# Side-chain swaps in a minibinder against 2-aminomuconate deaminase

The target was 2-aminomuconate deaminase from an Acidimicrobiaceae bacterium.

Target sequence: MSGTSARRFDDTVEGADVGDDGTVRLDPAVQSRAVLVNVERVLADHGLDRGDLVDATAFLVDIDHFDAWNEAWAEFFTGREAPARTTVAVRALPHPHLLVEVKATALMRNGG

Starting binder sequence: HFEVEELRRERTPEGNIRVFRRVRDEDGEFEMLIVIEERDGFLHLTFYLGENPDFDFLPDLVER

Co-folded model of the target and the binder:
């Protein structure tokens, strides 16, 4: 069972472009943090946490995401041993609409 | 800080789980596909992100 994060009332729009129709492109830092939040939630659904990760591989189409991913990763594992990590900048992903693919592997603790 | 909404979830005959989520904050939203596979004592996760401004065309199969 996944949950949702609480919304903040004191919102700012720094780091994002907003279109006339309300369409917004997220910056790379926001996308990177969202991936890691979702990694943590999926792990929790299986009784695991970030400490159970053994490796992760990120495939980035946009080289501008490289620094943002590295920063989000470092923040995610602050004060912990991070798992093995590979980050590759690629020309394209298998589907034209994909921008980022992250593969992660966790060791299941056999029910706890 | 992030609002995460699960749009649908399906199980393939091979036992993999596909989870479709919309991730939103005050600045915008994007869609995420998560493929979950349990194999040989490991949990294998694959996250796909793309610019897809219209996730409303997906079937209403999400139970939660």
């Amino acid at each position: 069972m996944s949950g949702t994060s609480a919304r903040r009332f004191d919102d700012t729009v720094e780091g994002a472009d907003v279109g006339d129709d309300g369409t917004v492109r997220l910056d790379p830092a926001v996308q990177s943090r969202a991936v890691l939040v979702n990694v943590e939630r999926v792990l929790a659904d299986h009784g695991l946490d970030r400490g159970d990760l053994v490796d992760a591989t990120a495939f980035l189409v946009d080289i501008d995401h490289f620094d943002a991913w590295n920063e989000a990763w470092a923040e995610f594992f602050t004060g912990r041993e991070a798992p093995a990590r590979t980050t590759v900048a690629v020309r394209a992903l298998p589907h034209p609409h994909l921008l980022v693919e992250v593969k992660a592997t966790a060791l299941m603790r056999n029910g706890g | 800080h992030f609002e995460v909404e699960e749009l649908r979830r399906e199980r393939t005959p091979e036992g993999n789980i596909r989870v479709f989520r919309r991730v939103r904050d005050e600045d915008g939203e994007f869609e995420m596909l998560i493929v979950i596979e349990e194999r040989d004592g490991f949990l294998h996760l694959t996250f796909y992100l793309g610019e897809n401004p219209d996730f409303d065309f997906l079937p209403d199969l999400v139970e939660r």

All structures and changes in binding described here came from computation, not from measurement.

1. L45D+F47W altered the binder's fourth strand, whose backbone paired with the target's A104 and V102. L45 had rested on target V42, and F47 on target V35, N38 and V39. The candidate was far less likely to bind, by the model, than its parent, the starting design. No reliable pose emerged. Burying a charge and a larger ring against this mostly nonpolar surface was probably costly.

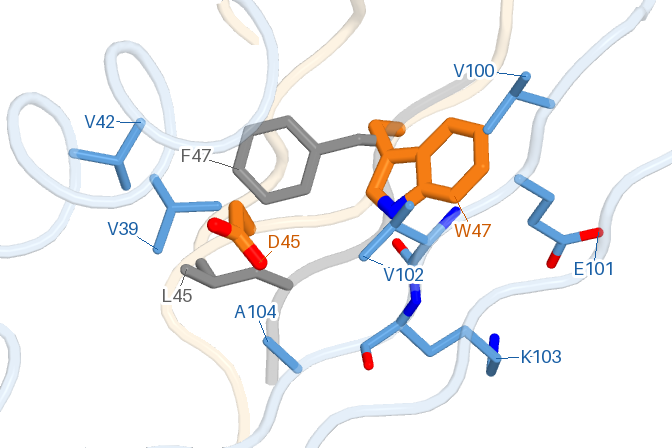
L45D+F47W laid onto the parent's pose near target V39, V42, V102 and A104, with old side chains gray, new ones orange and target residues blue. The close-ups each come from a single predicted structure, whose polar contacts are dashed; the text goes by what most predictions agree on, which may be fewer bonds.

2. R21T+F30L changed the binder's second and third strands. R21 had hydrogen-bonded to target N38, and F30 had lain against target L26, Q31 and A34. This was a far better predicted binder and became the parent. T21 only grazed N38, while L30 traded A34 for target L99. Binder V23 and D25 now reached target L26, and V23 also met A34. Smaller side chains may have let the sheet settle closer, though neither swap was tested alone.

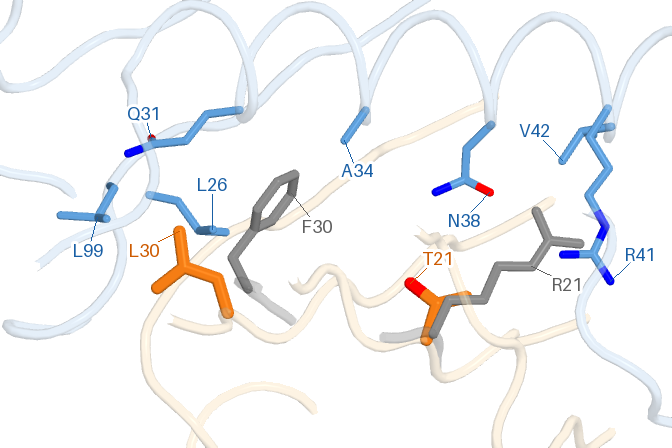
R21T+F30L with target L26, Q31, A34, N38 and L99.

3. G41A+L49Q flanked the fourth strand. G41 had made a backbone hydrogen bond with target M108, and L49 had nestled against target Q31 and V100. The pair was computed to be unfavorable, so the parent stayed. Backbone bonds survived at both positions, but the pose moved and Q49 lost leucine's packing. A polar amide probably suited that spot poorly.

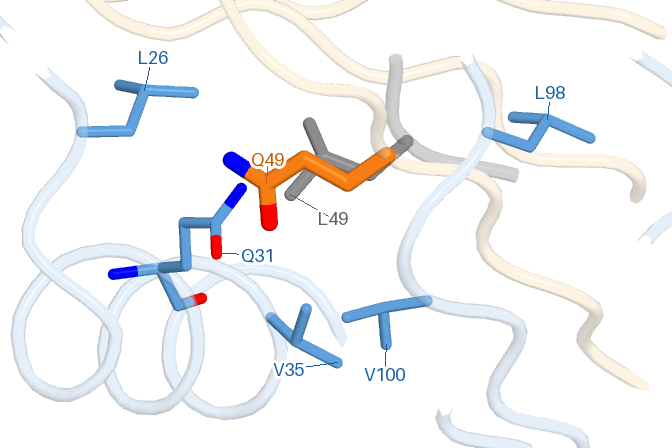
L49Q with target Q31, V35 and V100.

4. E37R+E51V replaced two glutamates. E37, in the third strand, had no lasting target contact, and loop residue E51 had a backbone bond with target H97. By the model, the candidate was about as likely to bind as the parent, which was retained. In a shifted pose, R37 remained uninvolved and V51 added contact with target L26. Binder F2 lost target V30 and R33, so gains and losses may have cancelled.

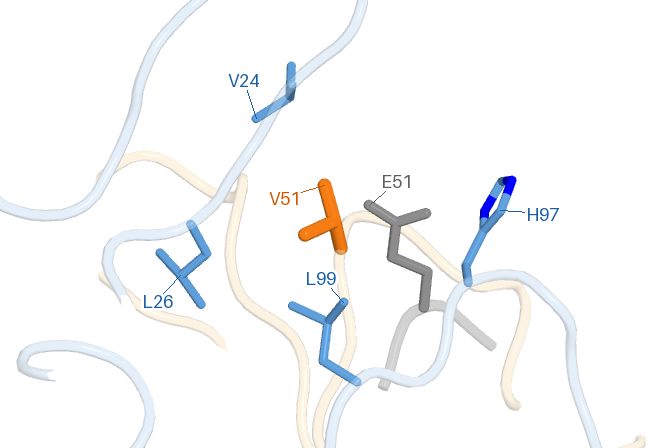
E51V near target L26 and H97, with the parent laid onto the new pose.

5. F2K+F47G removed two aromatic rings. F2, in the opening loop, had covered target V30, R33, A34 and V37, while F47 had touched target V35, N38, V39 and V102. A poorer predicted binder resulted and was dropped. K2 hydrogen-bonded to N38, and G47 kept only its backbone bond. The new polar contact apparently could not replace so much nonpolar packing.

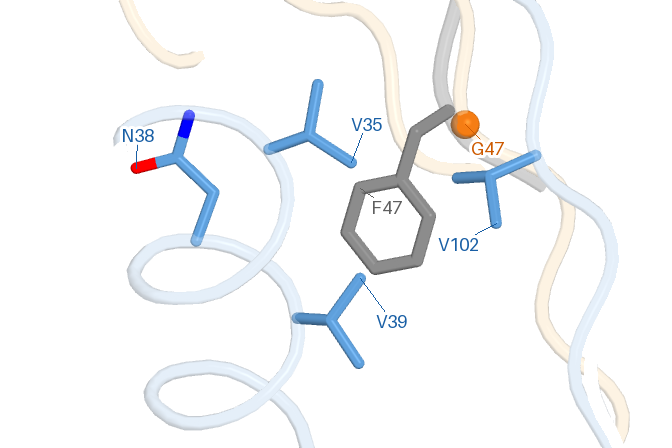
F47G with target V35, N38, V39 and V102.

6. F2R+L43T replaced F2 on that same target helix, along with fourth-strand L43, which had touched target H46 and M108 and bonded to the backbone of A106. The model made this candidate far less likely to bind, and the parent stood. The binder shifted, R2 found no steady partner, and T43 bonded to target M108 and N110 instead of A106. Losing hydrophobic anchors at both ends of the interface may have disturbed the strand pairing.

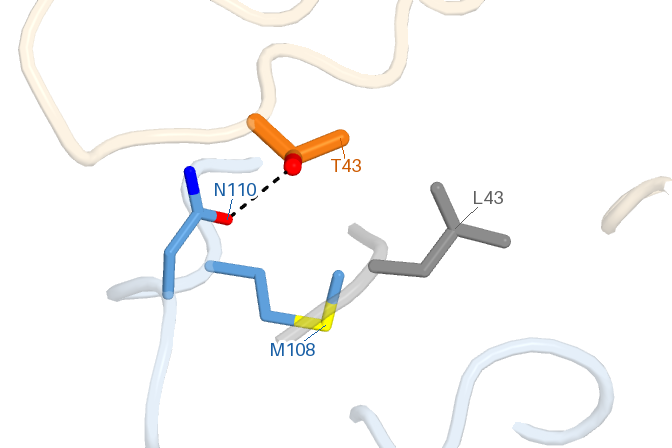
L43T near target M108 and N110, with the parent laid onto the new pose.

7. H1T+T46E changed the binder's first residue, which had no steady target contact, and T46, which had lain against target E101 and hydrogen-bonded to K103. The swaps were computed to be unfavorable and were discarded. The pose moved, and T1 stayed free. E46 still touched K103 but lost the hydrogen bond and sat close to E101, so repulsion between like charges was a plausible cause.

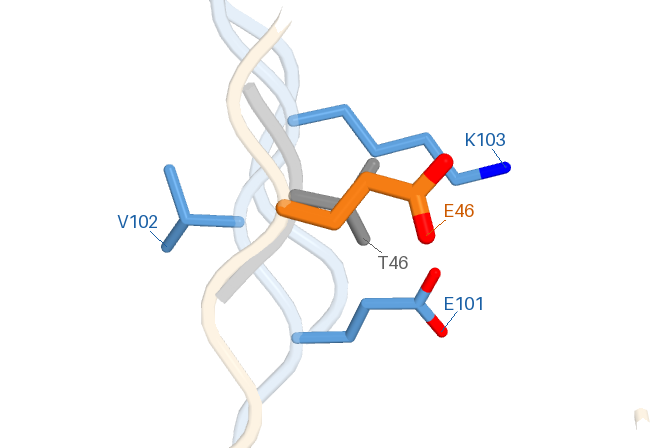
T46E with target E101, V102 and K103.

8. E51K+F57A altered E51, backbone-bonded to target H97, and F57, which had leaned on target L98 from the binder's helix. This candidate was a poorer predicted binder than the parent and was set aside. K51 preserved the backbone bond, whereas A57 merely brushed target H95. The missing ring on L98 seemed the likelier cost, although the charge reversal could have contributed.

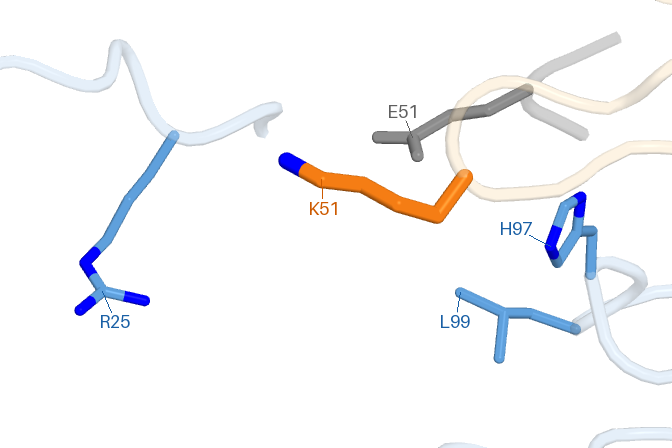
E51K with target R25, H97 and L99.

9. F2Y+L43F enlarged two side chains: F2, on target V30, R33, A34 and V37, and L43, on target H46 and M108. Binding was less likely, by the model, so the parent remained. F43 added target L48, but Y2 held only A34 and V37, and binder V23 and D25 left target L26. The extra bulk perhaps unsettled the fit around the target helix.

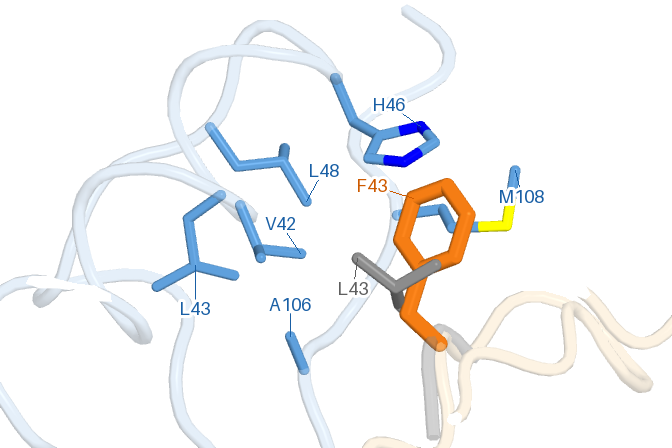
L43F with target H46, L48, A106 and M108.

10. D27N+E51V changed two loops. D27 had touched target V24, and E51 had the backbone bond to target H97. The pair was computed to be favorable, and this candidate became the parent. N27 only skimmed target A16 and R25. V51 packed against target F9, V13 and H97, and binder N52 gained hydrogen bonds to target D17 and H97. Valine probably suited this nonpolar patch, but E51V had given no net gain in candidate 4, so its partner swap seemed to matter.

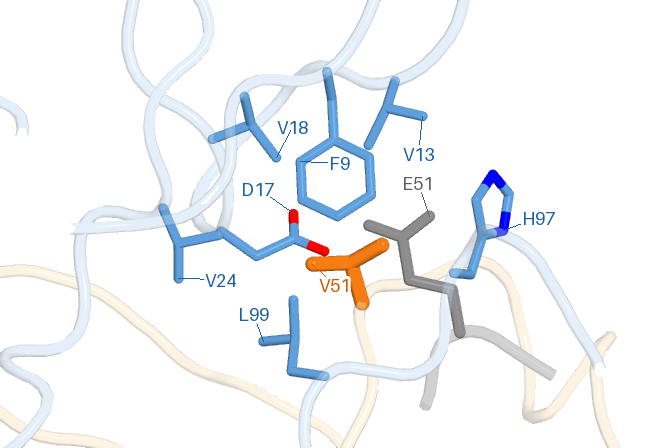
E51V with target F9, V13, D17 and H97.

11. E29S+M32F fell in the third strand. E29 had grazed target A16, D17 and L26, and M32 had lain along target A34, V35 and N38. The outcome was a much poorer predicted binder, which was not kept. S29 remained peripheral and F32 touched the same residues as methionine, while binder D25 lost target L26 and binder L30 lost target V24. A rigid ring may have fitted less well, but the contacts hardly explained so large a drop.

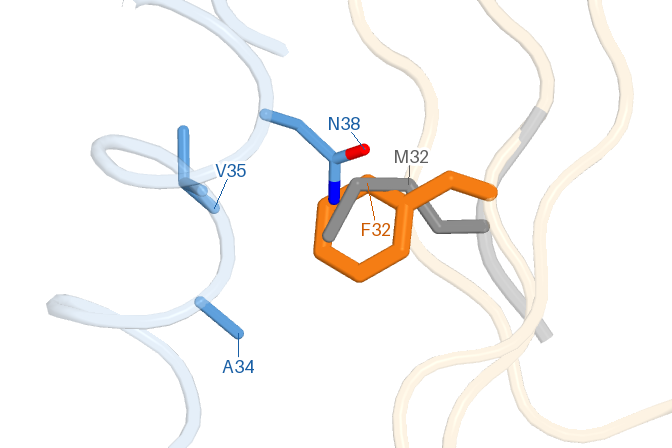
M32F with target A34, V35 and N38.

12. F57K+D60E changed the binder's helix, where F57 had packed against target H95 and L98, and D60 against H95. The computed effect was strongly unfavorable, leaving the parent in place. Neither new residue held a steady contact, and the pose shifted. As in candidate 8, removing the ring probably cost the helix its hydrophobic footing.

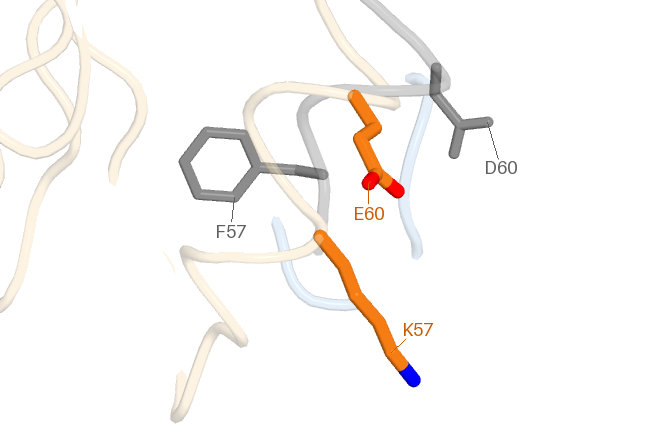
F57K+D60E, with the parent laid onto the new pose and no target residues drawn.

13. F42Y+F47Y added a hydroxyl to two fourth-strand rings. F42 had covered target T105 and L107, and F47 had touched target V35, N38, V39 and V102. The candidate was less likely to bind, by the model, and went no further. Y42 kept its contacts. Y47 hydrogen-bonded to N38 and the backbone of V39 but stopped packing on V102. Those bonds may not have repaid the cost of burying a hydroxyl.

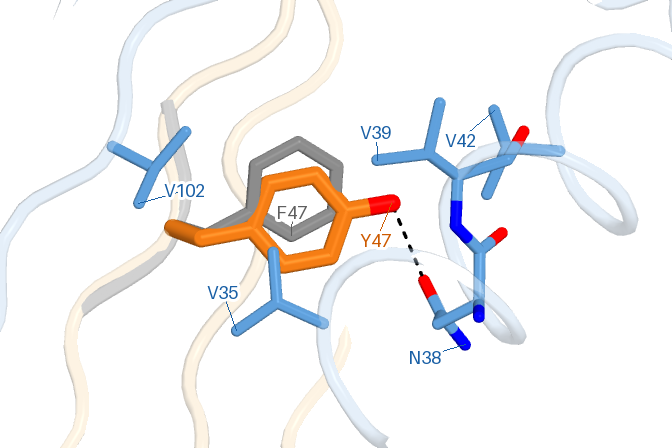
F47Y with target V35, N38, V39 and V102.

14. E29D+L45S shortened E29, which had lightly touched target A16, D17 and L26, and L45, which had rested on target V42. This gave a poorer predicted binder, and the parent was kept. D29 only grazed L26. S45 retained the backbone bond to target A104 but lost V42, and binder V51 left target F9 and V13. Together with candidate 1, this suggested that position 45 needed a nonpolar side chain.

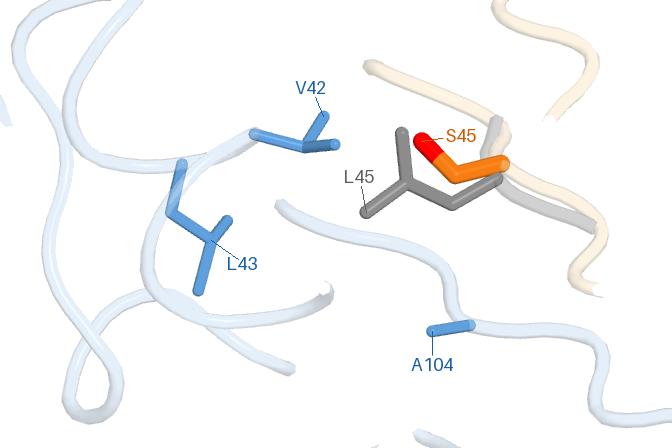
L45S with target V42, L43 and A104.

15. F2W+L49K replaced F2, on target V30, R33, A34 and V37, and L49, on target Q31 and V100. The swaps were computed to be highly unfavorable and were not carried forward. W2 touched only A34 and N38, while K49 kept Q31 but lost V100. The larger ring probably fitted the helix poorly, and lysine put a charge beside a nonpolar residue.

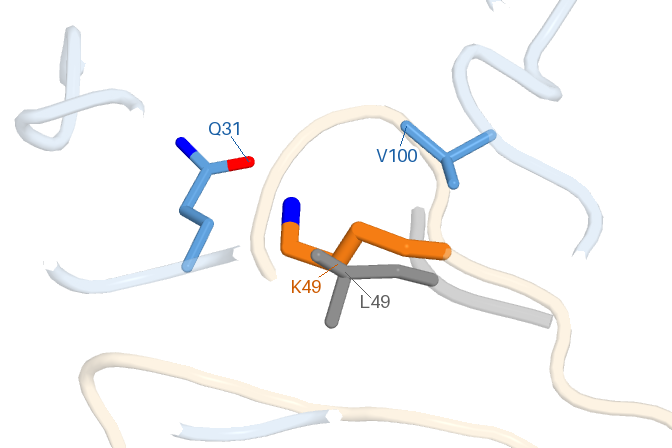
L49K with target Q31 and V100.

16. Y48F+L49M made conservative swaps in the fourth strand. Y48 had touched target L98 and E101, and L49 target Q31 and V100. By the model, the candidate was less likely to bind than the parent, which stayed. F48 kept both contacts, but M49 lost V100. Leucine's shape may have mattered beyond its hydrophobicity, though the missing hydroxyl at 48 could also have counted.

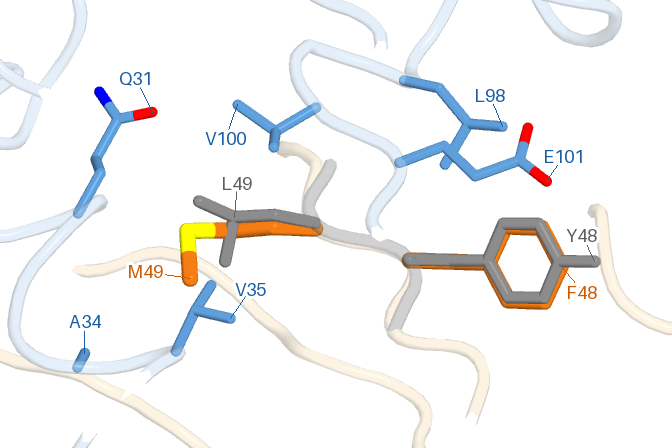
Y48F+L49M with target Q31, L98, V100 and E101.

17. F2R+L43T returned, now on the newer parent, where F2 had covered target V30, R33, A34 and V37, and L43 had touched target H46 and bonded to the backbone of A106. It again made a far poorer predicted binder and was dropped. The model found no dependable pose. The contacts gained in candidate 10 apparently could not compensate for replacing these hydrophobic residues.

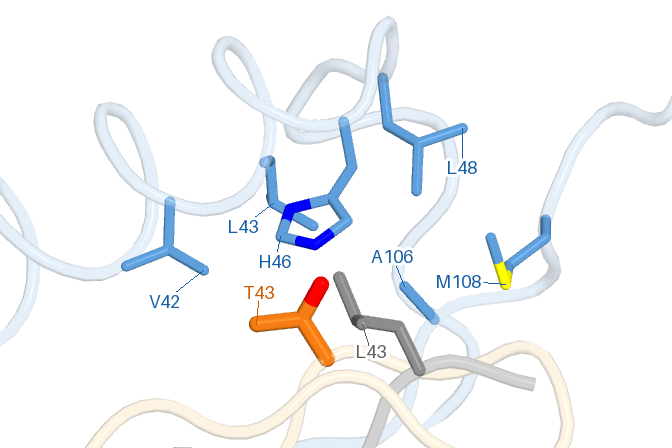
L43T laid onto the parent's pose near target H46, A106 and M108.

18. L49I+D60S changed L49, against target Q31 and V100, and D60, against target H95. The computed result was very unfavorable, and the parent held. I49 kept V100 but exchanged Q31 for target V35, and S60 scarcely reached H95. Binder V51 lost target F9 and V13, and binder N52 lost its bond to target D17. Isoleucine's branching may have displaced that loop, although D60S could share the blame.

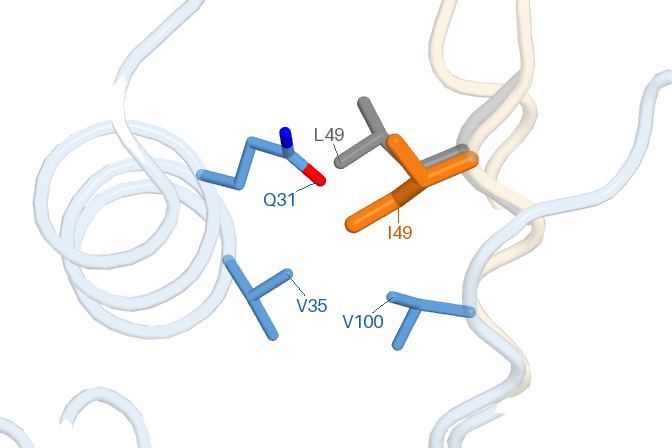
L49I with target Q31, V35 and V100.

19. V23I+V51F enlarged two valines. V23, in the second strand, had touched target L26 and A34, and V51 had fitted against target F9, V13 and H97. The candidate was a poorer predicted binder and was discarded. I23 kept its partners, but F51 only brushed target L98, and binder N52 lost its bonds to target D17 and H97. The ring was probably too large for valine's niche.

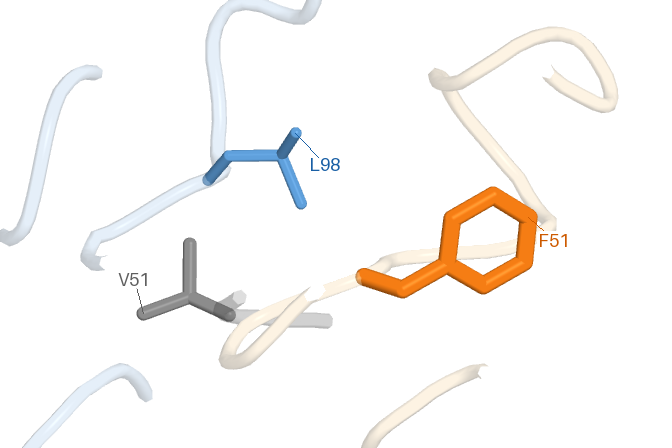
V51F near target L98, with the parent laid onto the new pose.

The best design overall was candidate 10, carrying R21T+F30L+D27N+E51V. It was a far better predicted binder than the starting design, with a confidently modelled interface.

Final binder sequence: HFEVEELRRERTPEGNIRVFTRVRDENGELEMLIVIEERDGFLHLTFYLGVNPDFDFLPDLVER

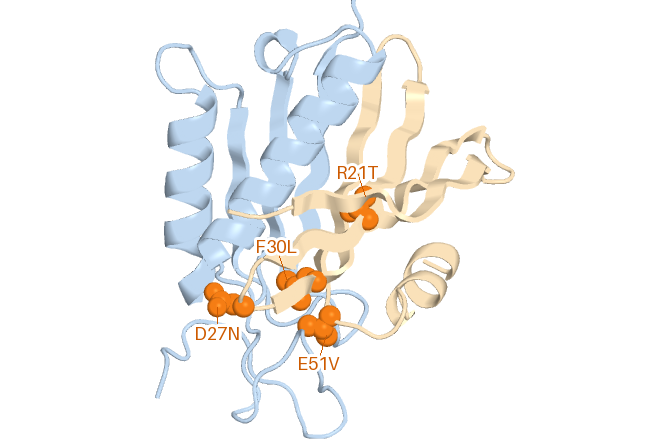
The final complex, with the target pale blue, the binder pale orange and the side chains that differ from the start as orange spheres.

Swaps always came in pairs, so the preferences at single positions remained inferences. The predictions favored a binder strand, running from G41 to L49, that paired its backbone with the target stretch from L99 to M108. Along it they favored hydrophobic side chains of particular shapes: binder L43 at target H46, L45 at target V42, F47 at target V35, V39 and V102, and L49 at target Q31 and V100. Uncharged binder T46 suited the spot beside target E101 and K103.

Around that strand, the predictions favored phenylalanine at binder position 2 on the target's V30–V37 helix, flexible methionine at 32 against the same helix, and phenylalanine at 57 on target H95 and L98. The gains came with smaller side chains at binder 21 and 30, and with neutral asparagine at 27 alongside a compact valine at 51, facing target F9 and V13.

The predictions argued against polar or charged replacements for the binder's hydrophobic anchors, an acid at 46, and extra bulk at 2, 32, 47 or 51. Even near matches to leucine at 49 appeared only in poorer candidates, and new hydrogen bonds did not appear to make up for lost packing.